# Shaping a nanobody against a RelE/ParE family toxin

The target is a bacterial type II toxin-antitoxin system RelE/ParE family toxin.

Target sequence: MRQFRGIARPAKRKLEAVNAASRLEDLMVPPANRLEKLKGDLKNFYSIRINDQWRVIFRWVDGEPHDVRIVDYH

Starting nanobody (VHH), numbered sequentially along its chain: QVQLVESGGGLVQAGDSLRLSCAASGRTSSLYFMGWFRQAPGKERERVASINRIIDKTDYADSVKGRFTISRDNAKRTLYLQMNTLKPEDTAVYYCAADSLNGRTYWGQGTQVTVSS

Predicted complex (target, then binder):
């Protein structure tokens, strides 16, 4: 079975969490999110973890998330 | 598996309008993100417009705001890009892309848009 099918529920929850955040700092909780600012080509993006392989990335502009997507990060 | 097919590209004059279509087929129920991307010769591919259905967000590149409108017809499983007031700098291959909640990204083969002055 492809591992991609196993993340749909946690992926949806993390997308909803990003959208629900009032401040970027809200996403520091729970600590397992491992909120980080990305570097290089994604220097304007932040990420939070879905699991060891998958993350939600987004830009934080004027107090809101934009360009929110799931990426493979391992 | 998901297949994406773009159509509606062509050669037009500056100031004209075009509407691009992206027909999706296959297992489309898990798609949460759909968007249009473009790549001009010698440039990197860039996001033009996108819809995220989980968070009800629509995003546009600054260069197209006010001129382009993304929309979706759920019944036809089709994503549209209405392009008004076209400029020569809009000349590019336009690609449809979709992301599933399972982590997969799907791309169409692209459709050429050429805007002459």
């Amino acid at each position: 079975m492809r591992q991609f099918r196993g993340i749909a529920r946690p992926a949806k929850r993390k997308l909803e969490a990003v959208n629900a955040a009032s401040r970027l700092e809200d996403l520091m909780v729970p600590p397992a999110n491992r909120l980080e600012k990305l570097k290089g080509d994604l220097k304007n993006f932040y990420s939070i973890r879905i699991n060891d392989q998958w993350r939600v990335i987004f830009r934080w502009v004027d107090g809101e998330p934009h360009d929110v997507r799931i990426v493979d990060y391992h | 598996q998901v297949q994406l097919v773009e159509s509606g590209g062509g050669l037009v004059q500056a100031g004209d309008s075009l509407r691009l279509s992206c027909a999706a087929s296959g297992r489309t129920s898990s798609l949460y993100f759909m968007g249009w991307f473009r790549q001009a010769p010698g440039k990197e591919r860039e996001r033009v417009a996108s819809i995220n259905r989980i968070i009800d967000k629509t995003d546009y590149a600054d260069s197209v705001k006010g001129r382009f409108t993304i929309s979706r017809d759920n019944a036809k499983r089709t994503l549209y890009l209405q392009m008004n007031t076209l400029k020569p700098e809009d000349t590019a291959v336009y690609y449809c892309a979709a992301d599933s909640l399972n982590g997969r990204t799907y791309w169409g083969q692209g459709t050429q848009v050429t805007v002459s002055s």

All structures and binding outcomes described here come from computation, and none has been measured.

## CDR2 and the target's helix

The first mutant changes the binder's Ser50 to Val and Ile54 to Pro, both in CDR2. Computed binding goes down sharply, so the starting design remains the incumbent, the best design so far. There, Ser50 only grazes target Asp67, while Ile54 rests against Lys12 and Leu15 on the target's helix. The mutant has no reliable bound pose. Proline restricts the backbone and may distort the loop, but its effect cannot be separated from valine's.

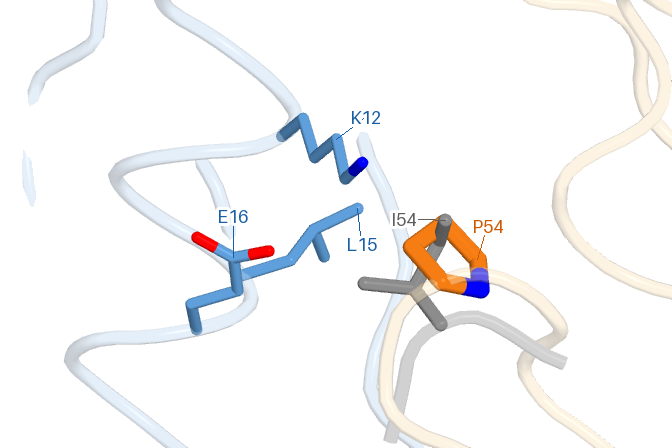
Ile54 to Pro, with the old side chain in gray, the new one in orange, and target Lys12, Leu15 and Glu16 in blue. The close-ups each come from a single predicted structure, whose polar contacts are dashed; the text follows the consensus of the predictions, so the two can differ.

## CDR3 and its neighboring loops

In CDR3, Gly103 to Val comes with Arg104 to Tyr. This mutant is expected to be a much weaker binder. The incumbent's Gly103 brushes target Ile7 and Trp54, and its Arg104 has no lasting partner. After the replacements, the binder cannot be placed with confidence. One possibility is that the loop needs glycine's small size or backbone freedom.

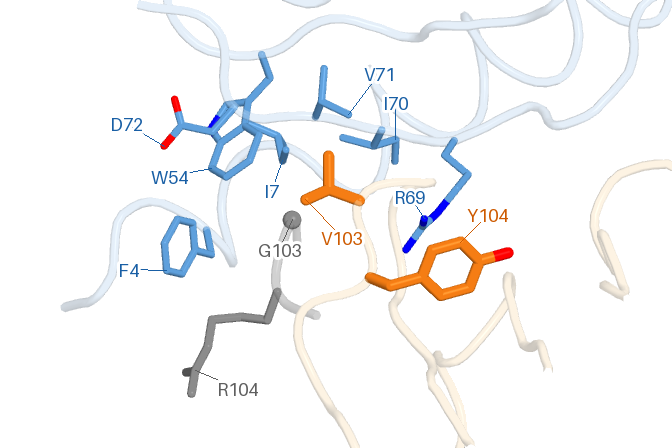
Gly103 to Val and Arg104 to Tyr, overlaid on the incumbent's pose near target Phe4, Ile7 and Trp54.

Tyr32 to Leu in CDR1 is paired with Leu101 to Val in CDR3, and computed binding goes down steeply. Tyr32 lies against target Leu15 and Ile70 and hydrogen-bonds to the Ile70 backbone, while Leu101 meets target Ala8 and Lys12. No dependable pose emerges for the mutant. Both new side chains are hydrophobic but shorter, and leucine lacks tyrosine's hydroxyl, so lost reach or lost hydrogen bonding could be responsible.

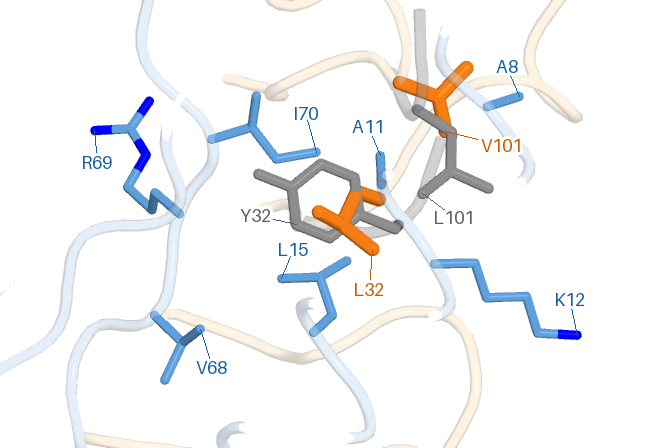
Tyr32 to Leu and Leu101 to Val, overlaid on the incumbent's pose with target Ala8, Lys12, Leu15 and Ile70.

Combining Ser50 to Phe in CDR2 with Arg104 to Leu in CDR3 gives what is expected to be a weaker binder. Position 50 loses its faint contact with target Asp67, although Leu104 reaches target Arg2 and the binder's Phe33 picks up target Val68. These contacts do not readily explain the decline.

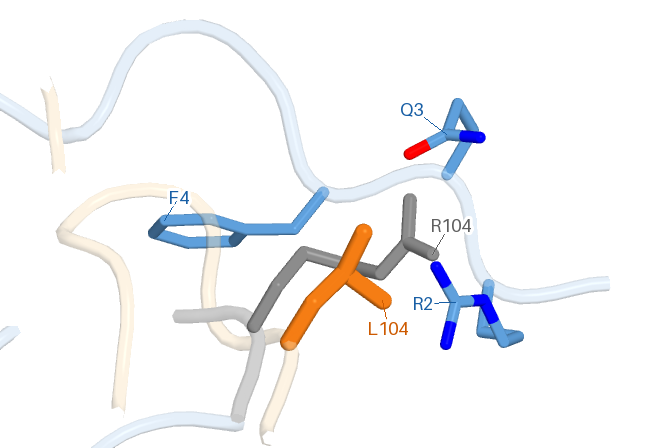
Arg104 to Leu, beside target Arg2, Gln3 and Phe4.

With Leu101 to Thr alone, computed binding goes down. Threonine keeps the contact with target Ala8 but no longer reaches Lys12. Lysine has a long hydrocarbon stem beneath its charge, and leucine probably covers that surface better than a short, polar side chain can. Leu101 stays.

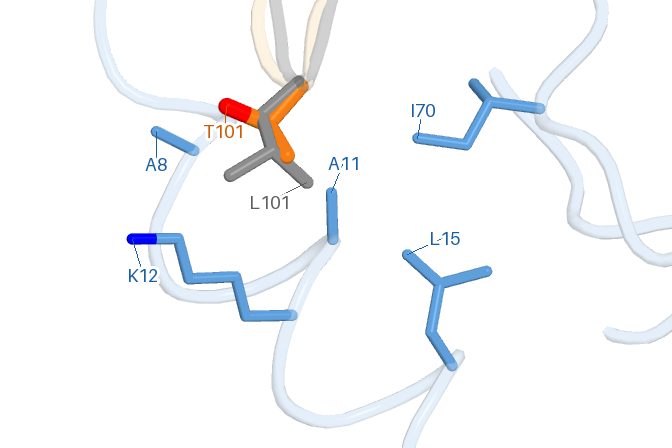
Leu101 to Thr, with target Ala8, Ala11 and Lys12.

## CDR2 between helix and strand

Ile55 to Lys and Asp59 to Lys, both in CDR2, yield a mutant expected to be a far weaker binder. In the incumbent, Ile55 spans target Asn19 and Val68. Asp59 lies against target His66 and hydrogen-bonds to it and to the Asp67 backbone, despite the nearby negative charge of Asp67. Lysine might seem a better partner for that charge, yet no convincing complex is predicted. Either replacement could be responsible.

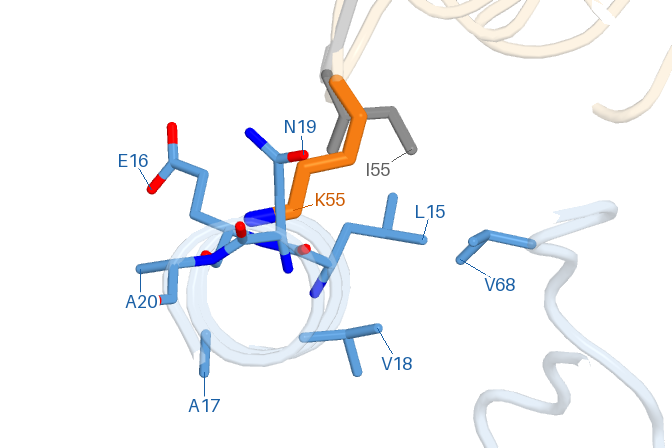
Ile55 to Lys, overlaid on the incumbent's pose among target Leu15, Glu16, Asn19 and Val68.

The next mutant carries only Ile55 to Ser. Computed binding goes down a long way, and the binder's placement becomes uncertain. This isolates position 55 as important. Serine is small and polar, and presumably cannot fill the space that isoleucine occupies between target Asn19 and Val68.

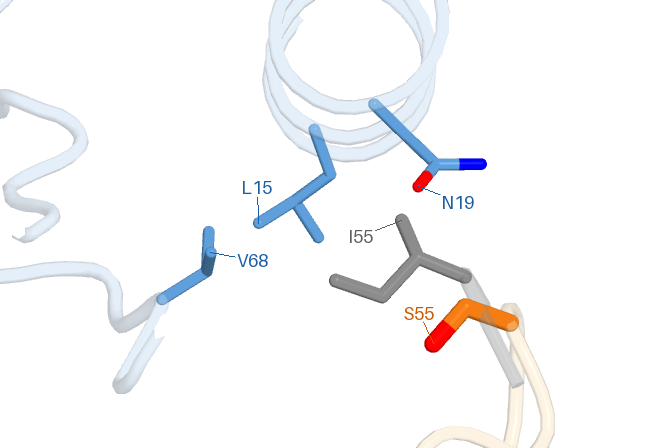
Ile55 to Ser, overlaid on the incumbent's pose with target Leu15, Asn19 and Val68.

## CDR1 and the surface around target Arg69

Within CDR1, Ser30 to Asn accompanies Phe33 to Leu. Computed binding goes up, and this mutant becomes the incumbent. Ser30 has no stable contact, whereas Asn30 just reaches target Ala8. Leu33 leans on target Arg69 as phenylalanine does, so an aromatic ring seems unnecessary there.

Elsewhere, the binder's Lys57 settles against target Glu64 and Pro65, and its framework Arg47 is no longer close to the similarly charged target Arg59, though Ile54 loses touch with target Lys12. Closer packing and less repulsion may explain the gain, but neither replacement can take the credit alone.

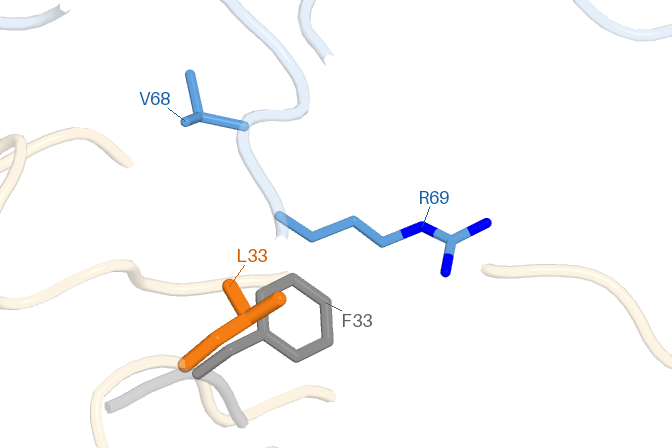
Phe33 to Leu, beside target Val68 and Arg69.

Changing Tyr32 to Arg in the same loop is expected to make a much weaker binder. The incumbent's tyrosine touches target Leu15, Arg69 and Ile70 and hydrogen-bonds to the Ile70 backbone. With arginine, no trustworthy pose is found. A positive charge is probably a poor match for hydrophobic side chains bordered by another arginine.

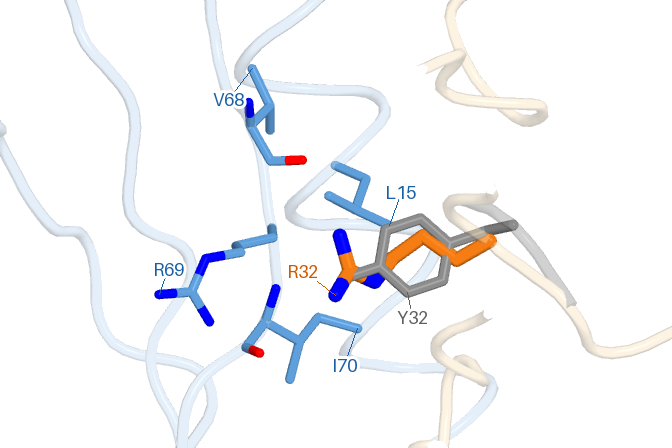
Tyr32 to Arg, overlaid on the incumbent's pose with target Leu15, Arg69 and Ile70.

## The rim of the interface

When CDR2 takes the replacement Arg53 to Trp, computed binding goes up, and Trp53 is carried forward. Neither side chain makes a persistent contact with the target. The binder even gives up the packing of Tyr32 against target Arg69 and of Lys57 against target Pro65. The gain belongs to this replacement, but the contacts do not explain it. An effect on loop shape is only a guess.

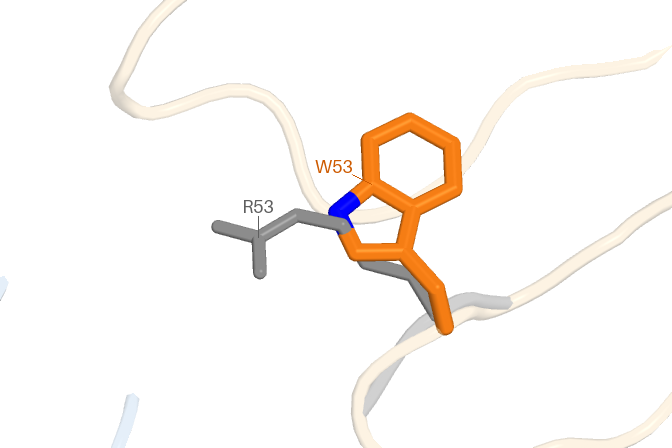
Arg53 to Trp, with no target residue close enough to draw.

The mutant with Ser100 to Asn and Arg104 to Leu in CDR3 is expected to be a stronger binder, and it takes over as incumbent. Position 100 skims target Ile70 before and after, and position 104 holds no steady contact in either design. The new packing comes from the binder's Asn102, which now meets target Gly6, perhaps through a small adjustment of the loop. Arg104 to Leu also appears in the weaker mutant with Phe50, which shows how little one paired result says about either member.

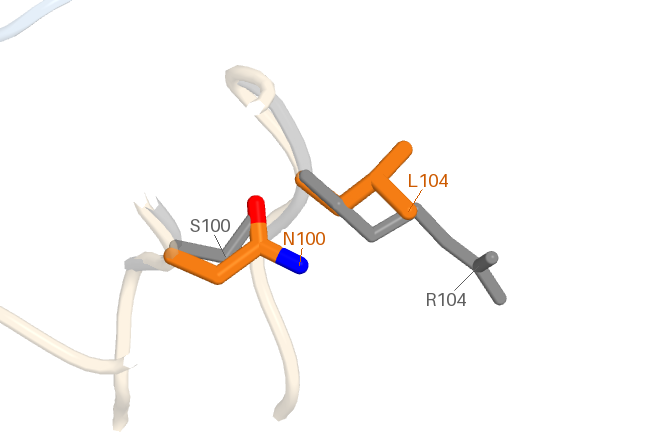
Ser100 to Asn and Arg104 to Leu, with no target residue near enough to show.

## Along target His66 to Arg69

With Asn30 to Phe in CDR1 and Asp59 to Glu in CDR2, computed binding goes down drastically. Asn30 only grazes target Ala8, but Asp59 fits against target His66 and Asp67 and hydrogen-bonds to both. The mutant's pose is too uncertain to interpret. Glutamate keeps the charge, yet its extra carbon could misalign those bonds. The bulky Phe30 may also contribute.

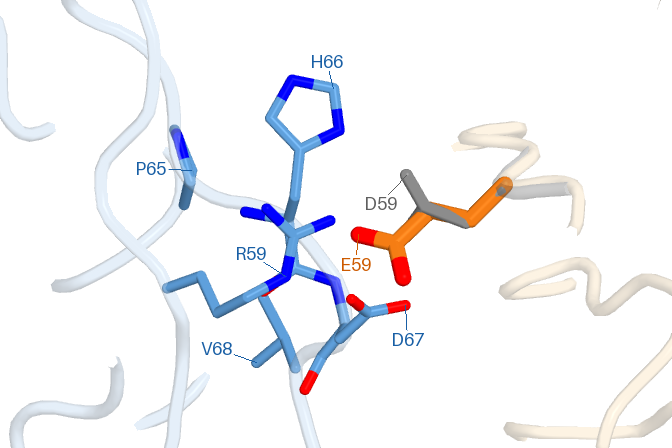
Asp59 to Glu, overlaid on the incumbent's pose near target Arg59, His66 and Asp67.

A CDR2 mutant combining Asn52 to Leu with Ile55 to Phe is expected to be a far weaker binder. Leu52 touches target Val68 but cannot make asparagine's hydrogen bond to its backbone. Phe55 leaves Val68 and lies along target Leu15, Glu16 and Asn19.

The binder's Tyr32 regains target Arg69, but its Arg47 again approaches target Arg59. Its Lys57, Asp59 and Asn102 also lose packing against target His66, Asp67 and Gly6, respectively. The added hydrophobic contact apparently fails to repay the lost hydrogen bond and the disturbed fit.

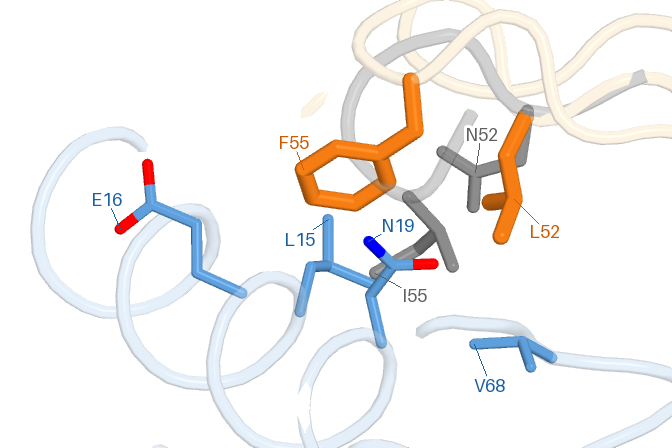
Asn52 to Leu and Ile55 to Phe, with the incumbent overlaid on the mutant's pose beside target Leu15, Glu16, Asn19 and Val68.

Thr105 to Val in CDR3 leaves computed binding essentially unchanged, and the incumbent keeps its threonine. Valine has a similar shape but no hydroxyl, so a hydrogen bond to target Arg69 gives way to a glancing contact. That bond seems to add little, perhaps because water can satisfy the same groups.

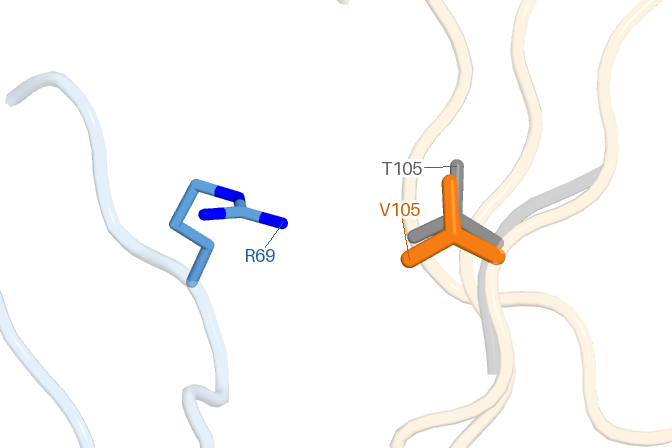
Thr105 to Val, beside target Arg69.

Ile55 to Thr in CDR2 comes with Asp99 to Arg in CDR3. Computed binding goes down sharply, with no credible pose. Threonine is smaller and more polar than the isoleucine that spans target Asn19 and Val68. Asp99 forms a salt bridge with target Arg69, and arginine would turn that attraction into repulsion. Both are plausible causes.

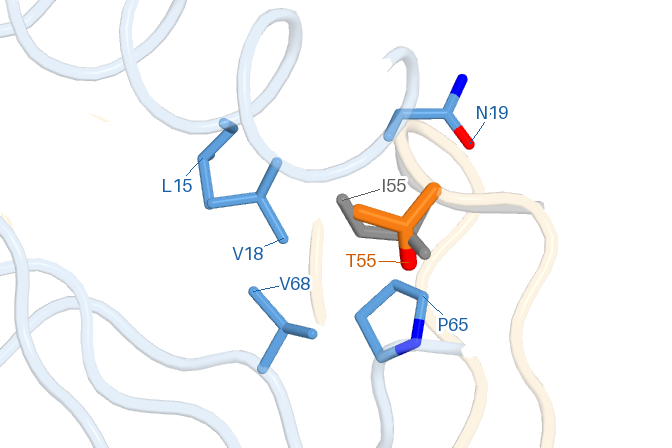
Ile55 to Thr, overlaid on the incumbent's pose among target Leu15, Asn19 and Val68.

Returning Leu33 to Phe in CDR1 while changing Asn52 to Leu in CDR2 is expected to give a much weaker binder. Phe33 still rests on target Arg69, while Leu52 trades the backbone hydrogen bond for packing against target Leu15 and Val68.

The binder shifts, bringing Ile54 and Ile55 onto target Lys12 and Arg47 near target Arg59. Tyr32 loses target Leu15, Ile55 loses target Val68, and the salt bridge from Lys57 to target Glu64 breaks. Both mutants containing Leu52 fare badly, which suggests that asparagine's hydrogen bond matters, although neither isolates it.

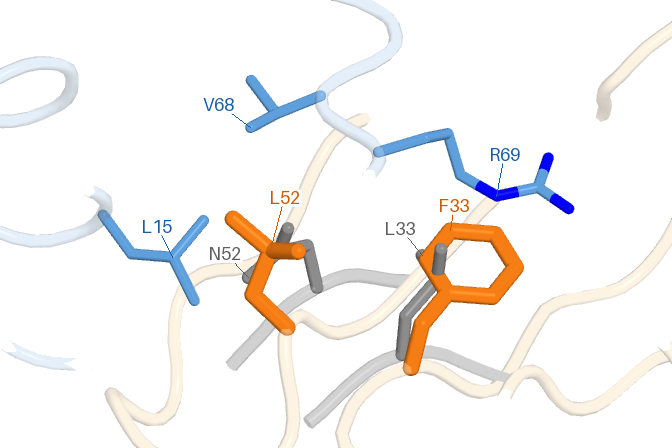
Leu33 to Phe and Asn52 to Leu, with target Leu15, Val68 and Arg69.

## The whole interface

The best design carries Ser30 to Asn, Phe33 to Leu, Arg53 to Trp, Ser100 to Asn and Arg104 to Leu. It is expected to be a far stronger binder than the starting nanobody, and its interface is predicted with confidence.

Final sequence: QVQLVESGGGLVQAGDSLRLSCAASGRTSNLYLMGWFRQAPGKERERVASINWIIDKTDYADSVKGRFTISRDNAKRTLYLQMNTLKPEDTAVYYCAADNLNGLTYWGQGTQVTVSS

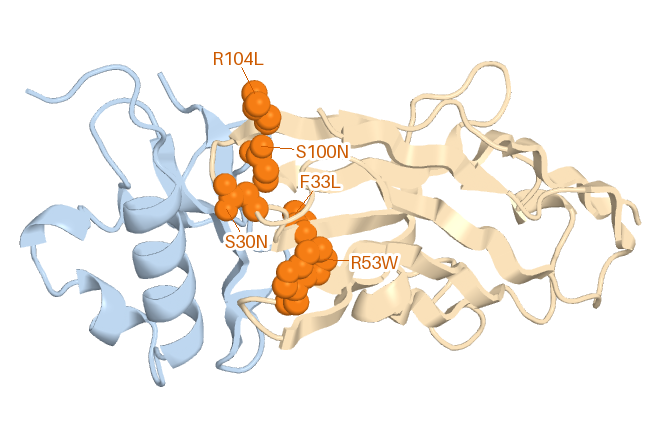
The final complex, with the target in pale blue, the binder in pale orange and the side chains that differ from the start as orange spheres.

The predictions favor a binder that covers the target's helix and the adjoining surface with well-fitted, largely hydrophobic side chains. Single replacements give the clearest support for an aromatic Tyr32 against target Leu15 and Ile70, a branched Ile55 between target Asn19 and Val68, and a Leu101 long enough to reach target Ala8 and Lys12. The binder's Ile54 on target Leu15 and Leu33 on target Arg69 extend this packing.

The favored designs also keep polar partners along target Glu64 to Arg69, though the evidence here is less direct. The binder's short Asn52 and Asp59 hydrogen-bond to the target backbone, while its Arg47, Lys57 and Asp99 form salt bridges with target Asp67, Glu64 and Arg69, respectively.

The predictions argue against a positive charge at binder position 32 and small polar residues at 55 or 101. More tentatively, they discourage proline at 54, bulk at 103, charge reversal at 59 or 99, and even similar-looking substitutes for Asn52 or Asp59. The computed gains come from keeping this core while changing the rim and position 33, often at residues that scarcely meet the target.